The nanobody covers a small patch on an HTH AsnC-type domain-containing protein from Xanthomonadaceae, where a helix ends and runs into a loop, presenting leucine side chains, open backbone and an arginine. Nothing here was measured: the structures and all effects on binding are computed.

Target: MKALDEIDRKLIALLQDDARMPVSTLAKRVELSRSAVQERLARLEAGGVISQYTVRLGKTDSSVQAWLMINHAEGFTCDDVIDLLRSLPAIRLCHSLAGDVDLLALVESPSPAGLADVRERILLHRSVASVTTAVVLRTLFDRS

Starting nanobody: EVQLVESGGGLVQAGGSLRLSCVASGITISNDKLAWYRQPPGNERDWVATILHGGTEYADSVKGRFTVSRDNAKNTLYLQMNSLEPEDTATYYCWDQTRKIWGQGTLVTVSS

Computed backbone of the complex, before any changes:
């Protein structure tokens, strides 16, 4: 199985910035033929290096974004709560952390009521000791 | 001075019903995460139900038969137990998880 070379990495970087960049432009940027670029992209896709193409949606004025800091009750771990967290589509991202906070979850909701509902469902769970909410006032930048 | 006092336990026949009460004094429990646990004779304390505001969760063994509720005006947590089975025999404790306070327990005996 071939390792990624420098041309592969450049193609990936260009597509991370603009997934709709035409193959002709990609070819020019990496100084290859269109067919050589298409061959490389097919390999990257088939090998799972490029796993999917997706879109990032614009924000609405009424939407709410918040980080939830979650601590486990005594004797519990993330395994006890992960099924609940996975079932809540408003949770966009969840990390298990080292340190004083056990889990960090990003919640996006169309409304403050939706955020409150997610928070309360998590806090209700028997394995959860506490949930601290940090509401995002604005996003200064985002390179994800 | 701060305490939780359970009541309403007793002897009941299988298929019967009981309502347990847990009255709080020295604190206001209206915003607390509250739970019922039970300890069968000779066994460990098992979780039964949890309430936080209007949300409730139940152990699989009691779903559909038990209902946890709260009356904030009376500073009281309730457990309505229906369709009781002999395996429900236990000492029932209320637990304020927010403040980490246990009640003293009330014995429920379900005879066959």
């Amino acid at each position: 199985m071939k390792a990624l070379d420098e041309i592969d990495r450049k193609l990936i970087a260009l597509l991370q910035d603009d997934a709709r960049m035409p193959v002709s432009t990609l070819a020019k940027r990496v100084e290859l033929s269109r067919s050589a670029v298409q061959e490389r992209l097919a390999r990257l896709e088939a090998g799972g290096v490029i796993s999917q193409y997706t879109v990032r949606l614009g924000k609405t004025d009424s939407s709410v974004q918040a980080w939830l800091m979650i601590n486990h009750a005594e004797g519990f771990t993330c395994d006890d709560v992960i099924d609940l967290l996975r079932s809540l589509p408003a949770i966009r991202l969840c990390h298990s952390l080292a340190g004083d906070v056990d889990l960090l979850a990003l919640v996006e909701s169309p409304s403050p009521a939706g955020l409150a509902d997610v928070r309360e469902r998590i806090l209700l769970h028997r394995s959860v000791a506490s949930v601290t909410t940090a509401v995002v006032l604005r996003t200064l930048f985002d390179r994800s | 001075e701060v305490q939780l006092v359970e009541s309403g336990g007793g002897l009941v026949q299988a298929g019967g019903s009981l309502r347990l009460s847990c009255v709080a004094s020295g604190i206001t429990i209206s915003n607390d995460k509250l739970a019922w646990y039970r300890q069968p004779p000779g066994n460990e304390r098992d979780w039964v139900a949890t309430i936080l505001h209007g949300g409730t969760e139940y152990a699989d063994s009691v779903k559909g038969r038990f209902t946890v509720s709260r009356d904030n005006a009376k500073n009281t947590l309730y457990l309505q137990m229906n369709s009781l089975e002999p395996e429900d025999t236990a000492t029932y404790y209320c637990w304020d998880q927010t403040r980490k306070i246990w009640g003293q327990g009330t014995l429920v005996t379900v005879s066959s």

Numbering runs sequentially along each chain, not by an antibody scheme. At the outset, the binder's CDR2 lies over target Leu123 and Leu124, framework Trp47 meets target Arg126, and binder Lys33 and Gln97 hydrogen-bond to the target backbone. Each mutant is compared with its parent, the best design so far.

## Positions 33 and 55

The first mutant combines Lys33→Met and Gly55→Ala. Lys33, in CDR1, hydrogen-bonds to the backbone of target Leu123, His125 and Val128, while Gly55, in CDR2, grazes target Leu124. It is a poorer predicted binder, with no reliable pose. Methionine cannot donate those hydrogen bonds, a plausible cause, though the alanine may contribute.

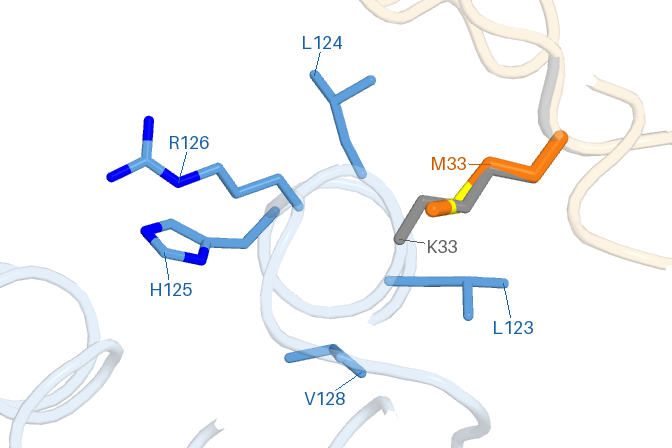
Lys33→Met laid onto the parent's pose, with the old side chain gray, the new one orange, and target Leu123 to Arg126 and Val128 blue. Throughout, dashed lines are the polar contacts of just the one model drawn; the description keeps to bonds found in a majority of the models.

## Positions 51 and 52

Ile51→Tyr and Leu52→Trp enlarge neighbouring CDR2 residues. Ile51 hardly reaches target Leu124, whereas Leu52 rests against both target leucines. Predicted binding is weaker and the placement uncertain. The rings may be too bulky for this close fit between leucines.

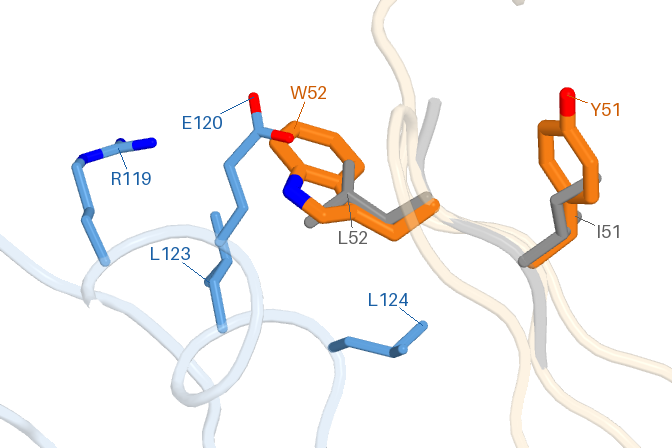
Ile51→Tyr and Leu52→Trp on the parent's pose, beside target Glu120, Leu123 and Leu124.

## Position 56

Thr56→Ser removes a methyl group from a CDR2 residue that only brushes target Leu124. Predicted binding is essentially unchanged, and the parent stays. Serine makes the same glancing contact, so the methyl probably does little.

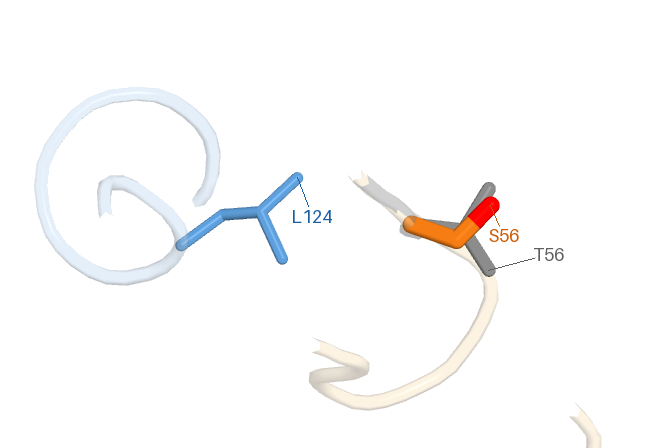
Thr56→Ser beside target Leu124.

## Positions 56 and 57

Thr56→Arg changes that peripheral residue again, and Glu57→Asp shortens an acid lying against target Leu124. The pair is expected to help, and this mutant becomes the parent. Both new residues touch Leu124 much as the old ones did, so the contacts do not explain the gain.

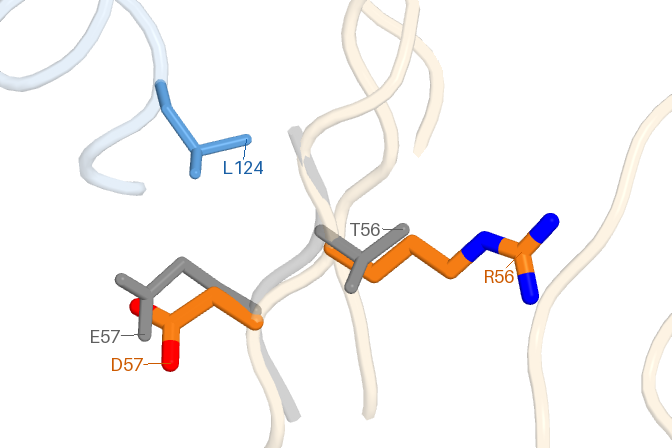
Thr56→Arg and Glu57→Asp near target Leu124.

## Position 55

Gly55→Trp puts a large ring where glycine just skims target Leu124. The result is a poorer predicted binder that finds no dependable pose. Perhaps the ring cannot be accommodated as this parent sits on the target.

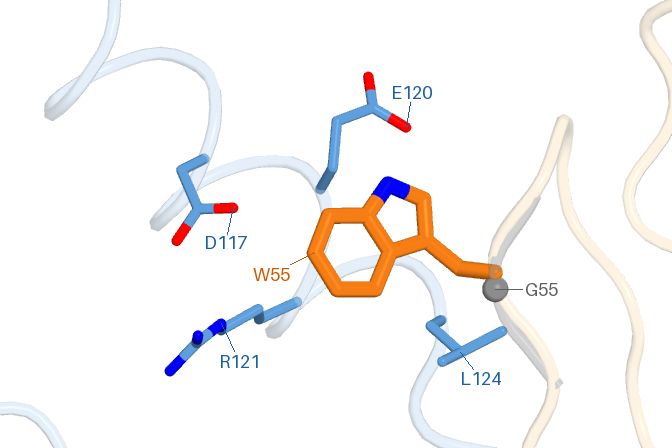
Gly55→Trp with target Asp117, Glu120, Arg121 and Leu124.

## Positions 55 and 95

Gly55→Trp now comes with Trp95→Arg, at a CDR3 position that has no consistent target contact. Predicted binding is much stronger, and both mutations are carried forward.

The binder shifts, and Trp55 lies against target Leu124 and His125. In the framework, Tyr37 hydrogen-bonds to the backbone of target Glu74, and Trp47 reaches target Phe76. Binder His53 gives up its hydrogen bond to target Glu120, while Asp57 leaves Leu124 and pairs with target Arg126. Since Trp55 alone is expected to hurt, the change at 95 makes the difference here. Arg95 has no steady partner either, so removing the bulky tryptophan may be what permits the new seating.

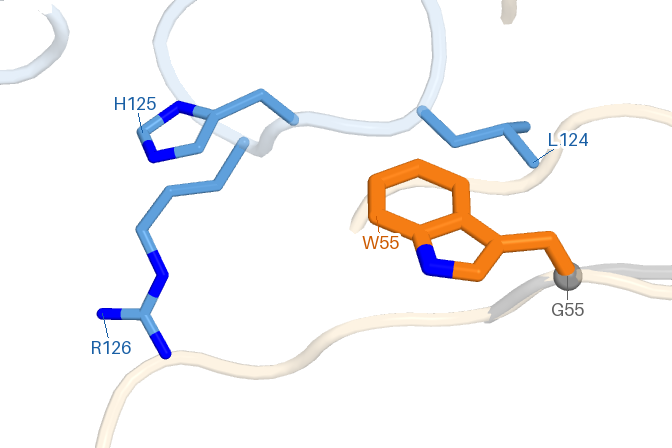
Gly55→Trp with the old binder laid onto the new pose, beside target Leu124, His125 and Arg126.

## Positions 95 and 97

Arg95→Lys and Gln97→Trp alter CDR3, where Arg95 lacks a regular contact and Gln97 now leans on target Ala129. Together they are expected to hurt badly, and no clear pose emerges. Tryptophan may crowd the target strand, or lysine may substitute poorly for arginine.

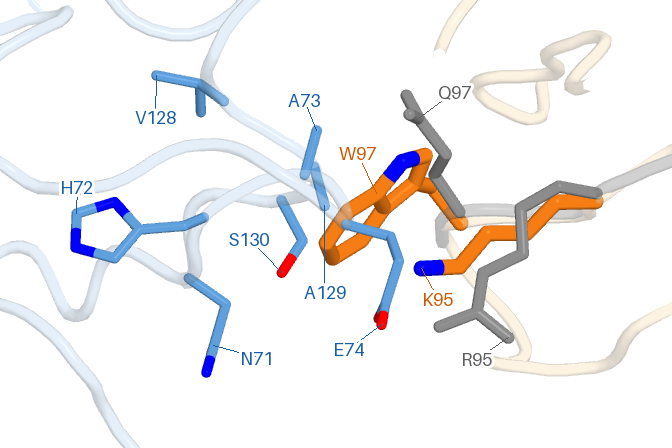
Arg95→Lys and Gln97→Trp on the parent's pose, near target Ala73, Glu74 and Ala129.

## Positions 58 and 100

Next come Tyr58→Phe in CDR2 and Lys100→Tyr in CDR3. The backbone of Tyr58 hydrogen-bonds to target Arg126, and Lys100 lightly touches target Asn71 and Asp100. Predicted binding weakens. Tyr100 gains hydrogen bonds to target Asn71 and Ser130, but Phe58 loses the bond to Arg126, suggesting that the new contacts do not repay a disturbed CDR2.

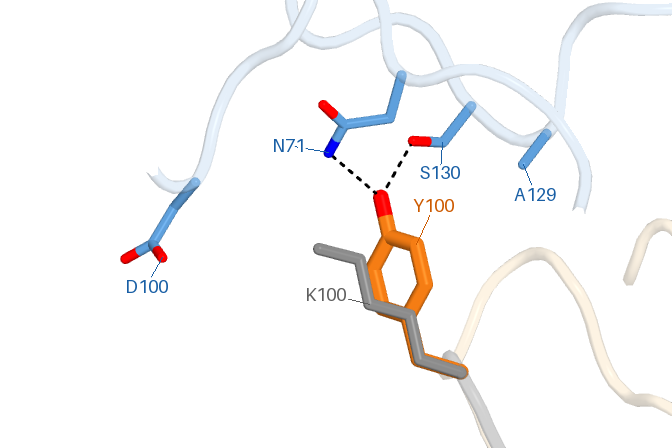
Lys100→Tyr among target Asn71, Asp100, Ala129 and Ser130.

## Positions 55 and 57

Trp55→Gly and Asp57→Glu restore the starting residues. In the parent, Trp55 covers target Leu124 and His125, and Asp57 forms a salt bridge with target Arg126. This is a much poorer predicted binder. Gly55 makes no lasting contact, Glu57 touches Arg126 without the bridge, and Tyr58 loses its backbone bond. Lost packing and lost polar contacts probably both count.

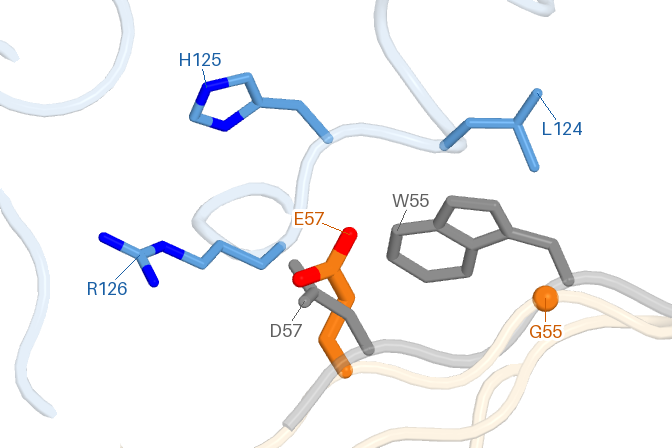
Trp55→Gly and Asp57→Glu against target Leu124, His125 and Arg126.

## Positions 57 and 98

Asp57→Glu lengthens the acid paired with target Arg126, while Thr98→Val changes a CDR3 residue at the fringe of target Ala129. The combination is expected to hurt. The salt bridge survives and binder Arg95 gains one with target Glu74, but Tyr58 loses its bond and Leu52 comes off target Leu124. The longer acid may nudge CDR2 out of position.

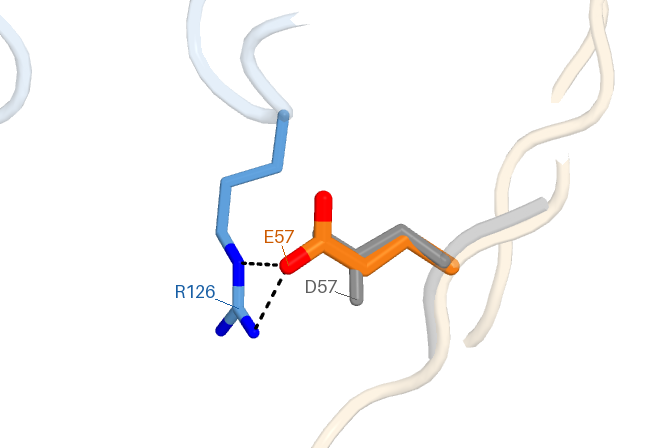
Asp57→Glu facing target Arg126.

## Positions 52 and 95

Leu52→Glu replaces the side chain resting on target Leu123 and Leu124, and Arg95→Lys swaps a residue without a steady partner. Predicted binding is far weaker, with no trustworthy pose. Burying a carboxylate against leucines should be costly, although the lysine could share the blame.

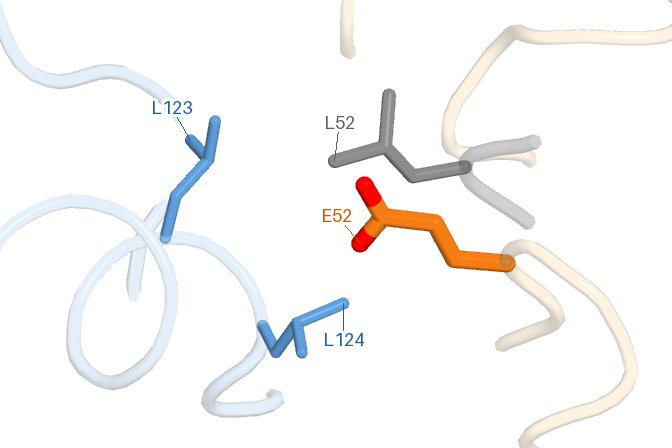
Leu52→Glu beside target Leu123 and Leu124.

## Positions 55 and 97

Trp55→Tyr shrinks the ring over target Leu124 and His125, and Gln97→Ile changes the neighbour of target Ala129. The mutant is a poorer predicted binder. Ile97 still meets Ala129, but Tyr55 reaches only Leu124, which suggests that tryptophan's breadth matters in this pose.

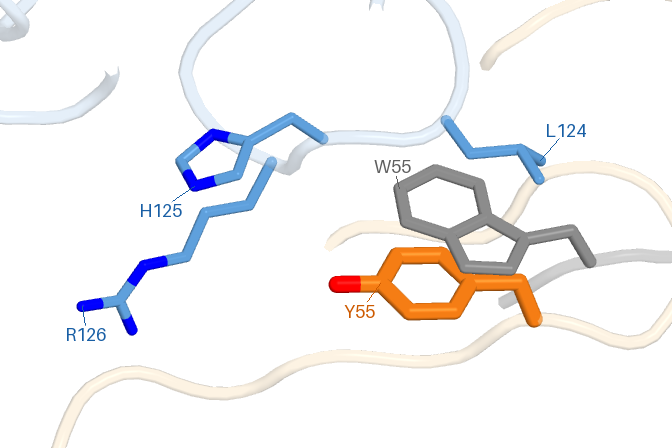
Trp55→Tyr with target Leu124, His125 and Arg126.

## Positions 57 and 58

Asp57→Gly and Tyr58→Met change residues that hold target Arg126, by salt bridge and backbone hydrogen bond respectively. A large loss of binding is predicted, and the pose is unresolved. Glycine removes the charge and may loosen the backbone that position 58 presents to the arginine.

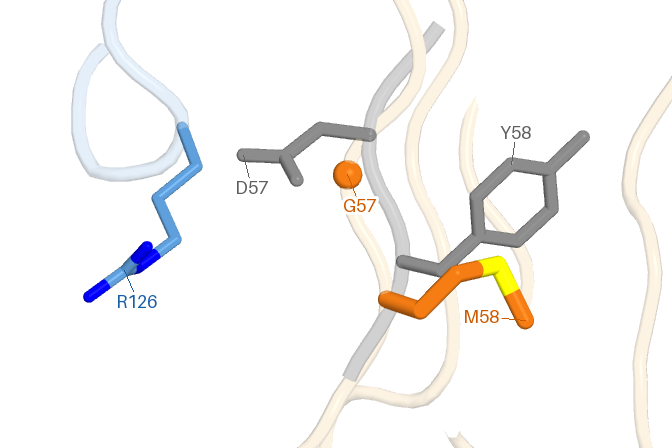
Asp57→Gly and Tyr58→Met near target Arg126.

## Positions 55 and 57 again

Trp55→Val trims the side chain on target Leu124 and His125, while Asp57→Tyr replaces the partner of target Arg126. Predicted binding falls sharply. Tyr57 lies against Leu124 and Arg126 and hydrogen-bonds to the Leu124 backbone, but the salt bridge and Tyr58 bond are gone, and Val55 misses His125. The added packing apparently cannot replace them.

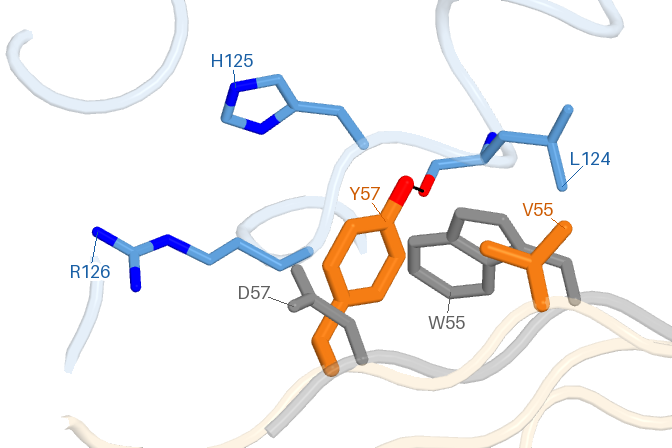
Trp55→Val and Asp57→Tyr beside target Leu124, His125 and Arg126.

## Positions 53 and 57

His53→Thr changes a CDR2 residue now without a steady contact, and Asp57→Glu again extends the acid at target Arg126. This is expected to hurt considerably. Thr53 finds no partner, Glu57 forms no salt bridge, and the Tyr58 bond disappears. Every Glu57 mutant of this parent loses that bond, which points to side-chain length, though none tests it alone.

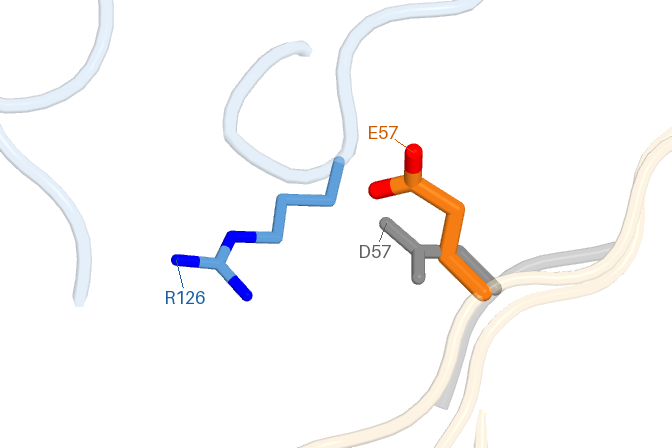
Asp57→Glu next to target Arg126.

## Positions 57 and 97

Asp57→Ser removes the charge facing target Arg126, and Gln97→Glu adds one against target Ala129. The mutant is a far poorer predicted binder and cannot be placed with confidence. Serine cannot form the salt bridge, and an acid probably suits the nonpolar alanine poorly.

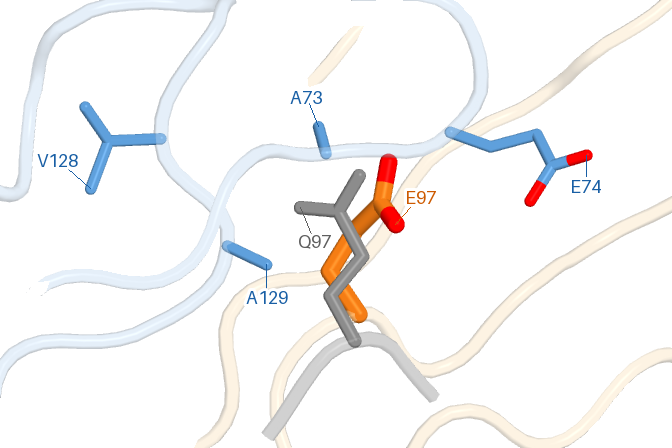
Gln97→Glu among target Ala73, Glu74, Val128 and Ala129.

## Position 97

Gln97→Tyr puts an aromatic ring where glutamine touches target Ala129. It gives a better predicted binder and is kept. Tyr97 spans target Ala73 and Ala129, and binder Arg95 gains a salt bridge to target Glu74. The gain belongs to this mutation, likely because the small alanines leave room for a flat ring.

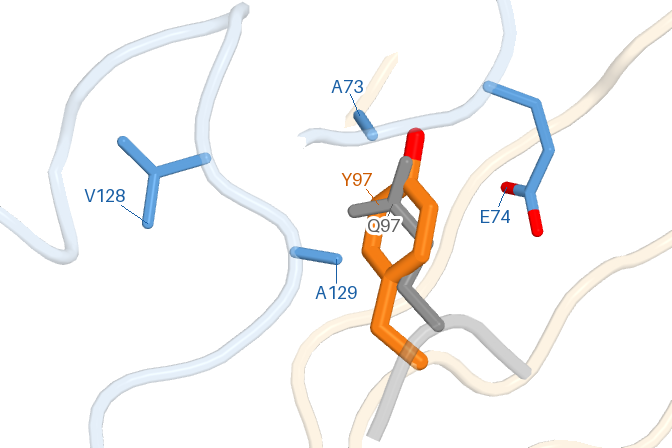
Gln97→Tyr with target Ala73, Glu74, Val128 and Ala129.

## Positions 33 and 58

Lys33→Tyr replaces the amine bonded to the backbone of target Leu123, His125 and Val128, and Tyr58→Gln changes the residue whose backbone holds target Arg126. Predicted binding is much weaker, with no settled pose. Tyrosine is unlikely to fit where the slender lysine does, though Gln58 may also contribute.

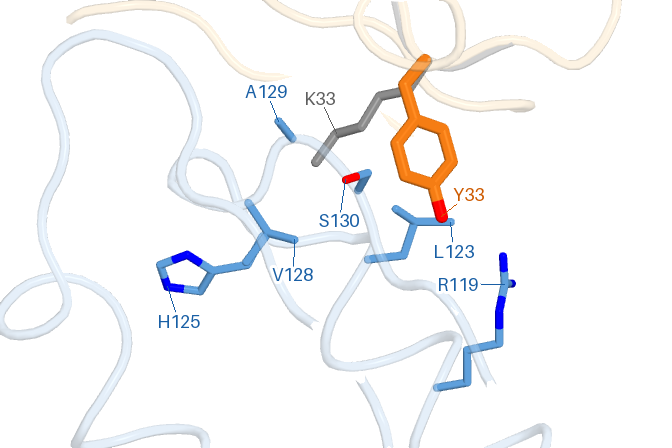
Lys33→Tyr on the parent's pose, near target Leu123, His125 and Val128.

## The resulting design

The best design is the Gln97→Tyr mutant, which also carries Gly55→Trp, Thr56→Arg, Glu57→Asp and Trp95→Arg. It is a far better predicted binder than the start, with a confidently modelled interface.

Final nanobody: EVQLVESGGGLVQAGGSLRLSCVASGITISNDKLAWYRQPPGNERDWVATILHGWRDYADSVKGRFTVSRDNAKNTLYLQMNSLEPEDTATYYCRDYTRKIWGQGTLVTVSS

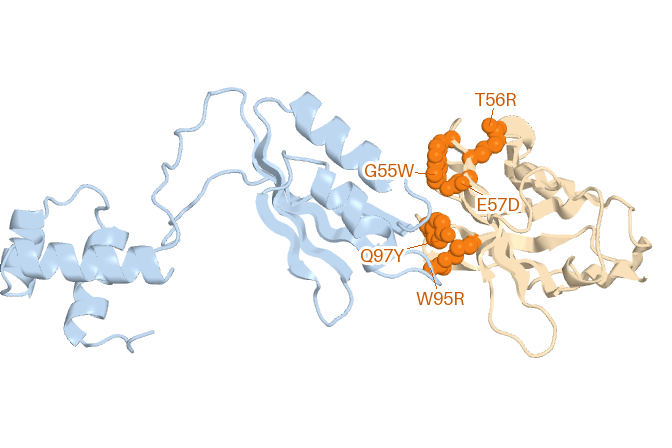
The final complex, with the target pale blue, the binder pale orange and side chains that differ from the start as orange spheres.

## What this target wants

The predictions favor a binder that grips the target from Leu123 to Ala129. Binder Lys33 offers an amine to the open backbone, Leu52 covers the leucines, and a broad Trp55 spans target Leu124 and His125, provided Trp95→Arg accompanies it. Target Arg126 is best met by the short acid Asp57, the backbone of Tyr58 and the ring of Trp47, although binder Lys63 leaves a like charge nearby. Alongside, binder Tyr97 covers target Ala73 and Ala129, while Tyr37, Arg95 and Trp102 gather around target Glu74.

The cautions come mostly from paired mutations, so they are less certain individually. The predictions disfavor replacing Lys33 or Tyr58, putting charge or bulk at 52, shrinking Trp55, lengthening or neutralizing Asp57, and placing tryptophan or an acid at 97. New contacts elsewhere are not expected to make up for a loosened hold on target Arg126.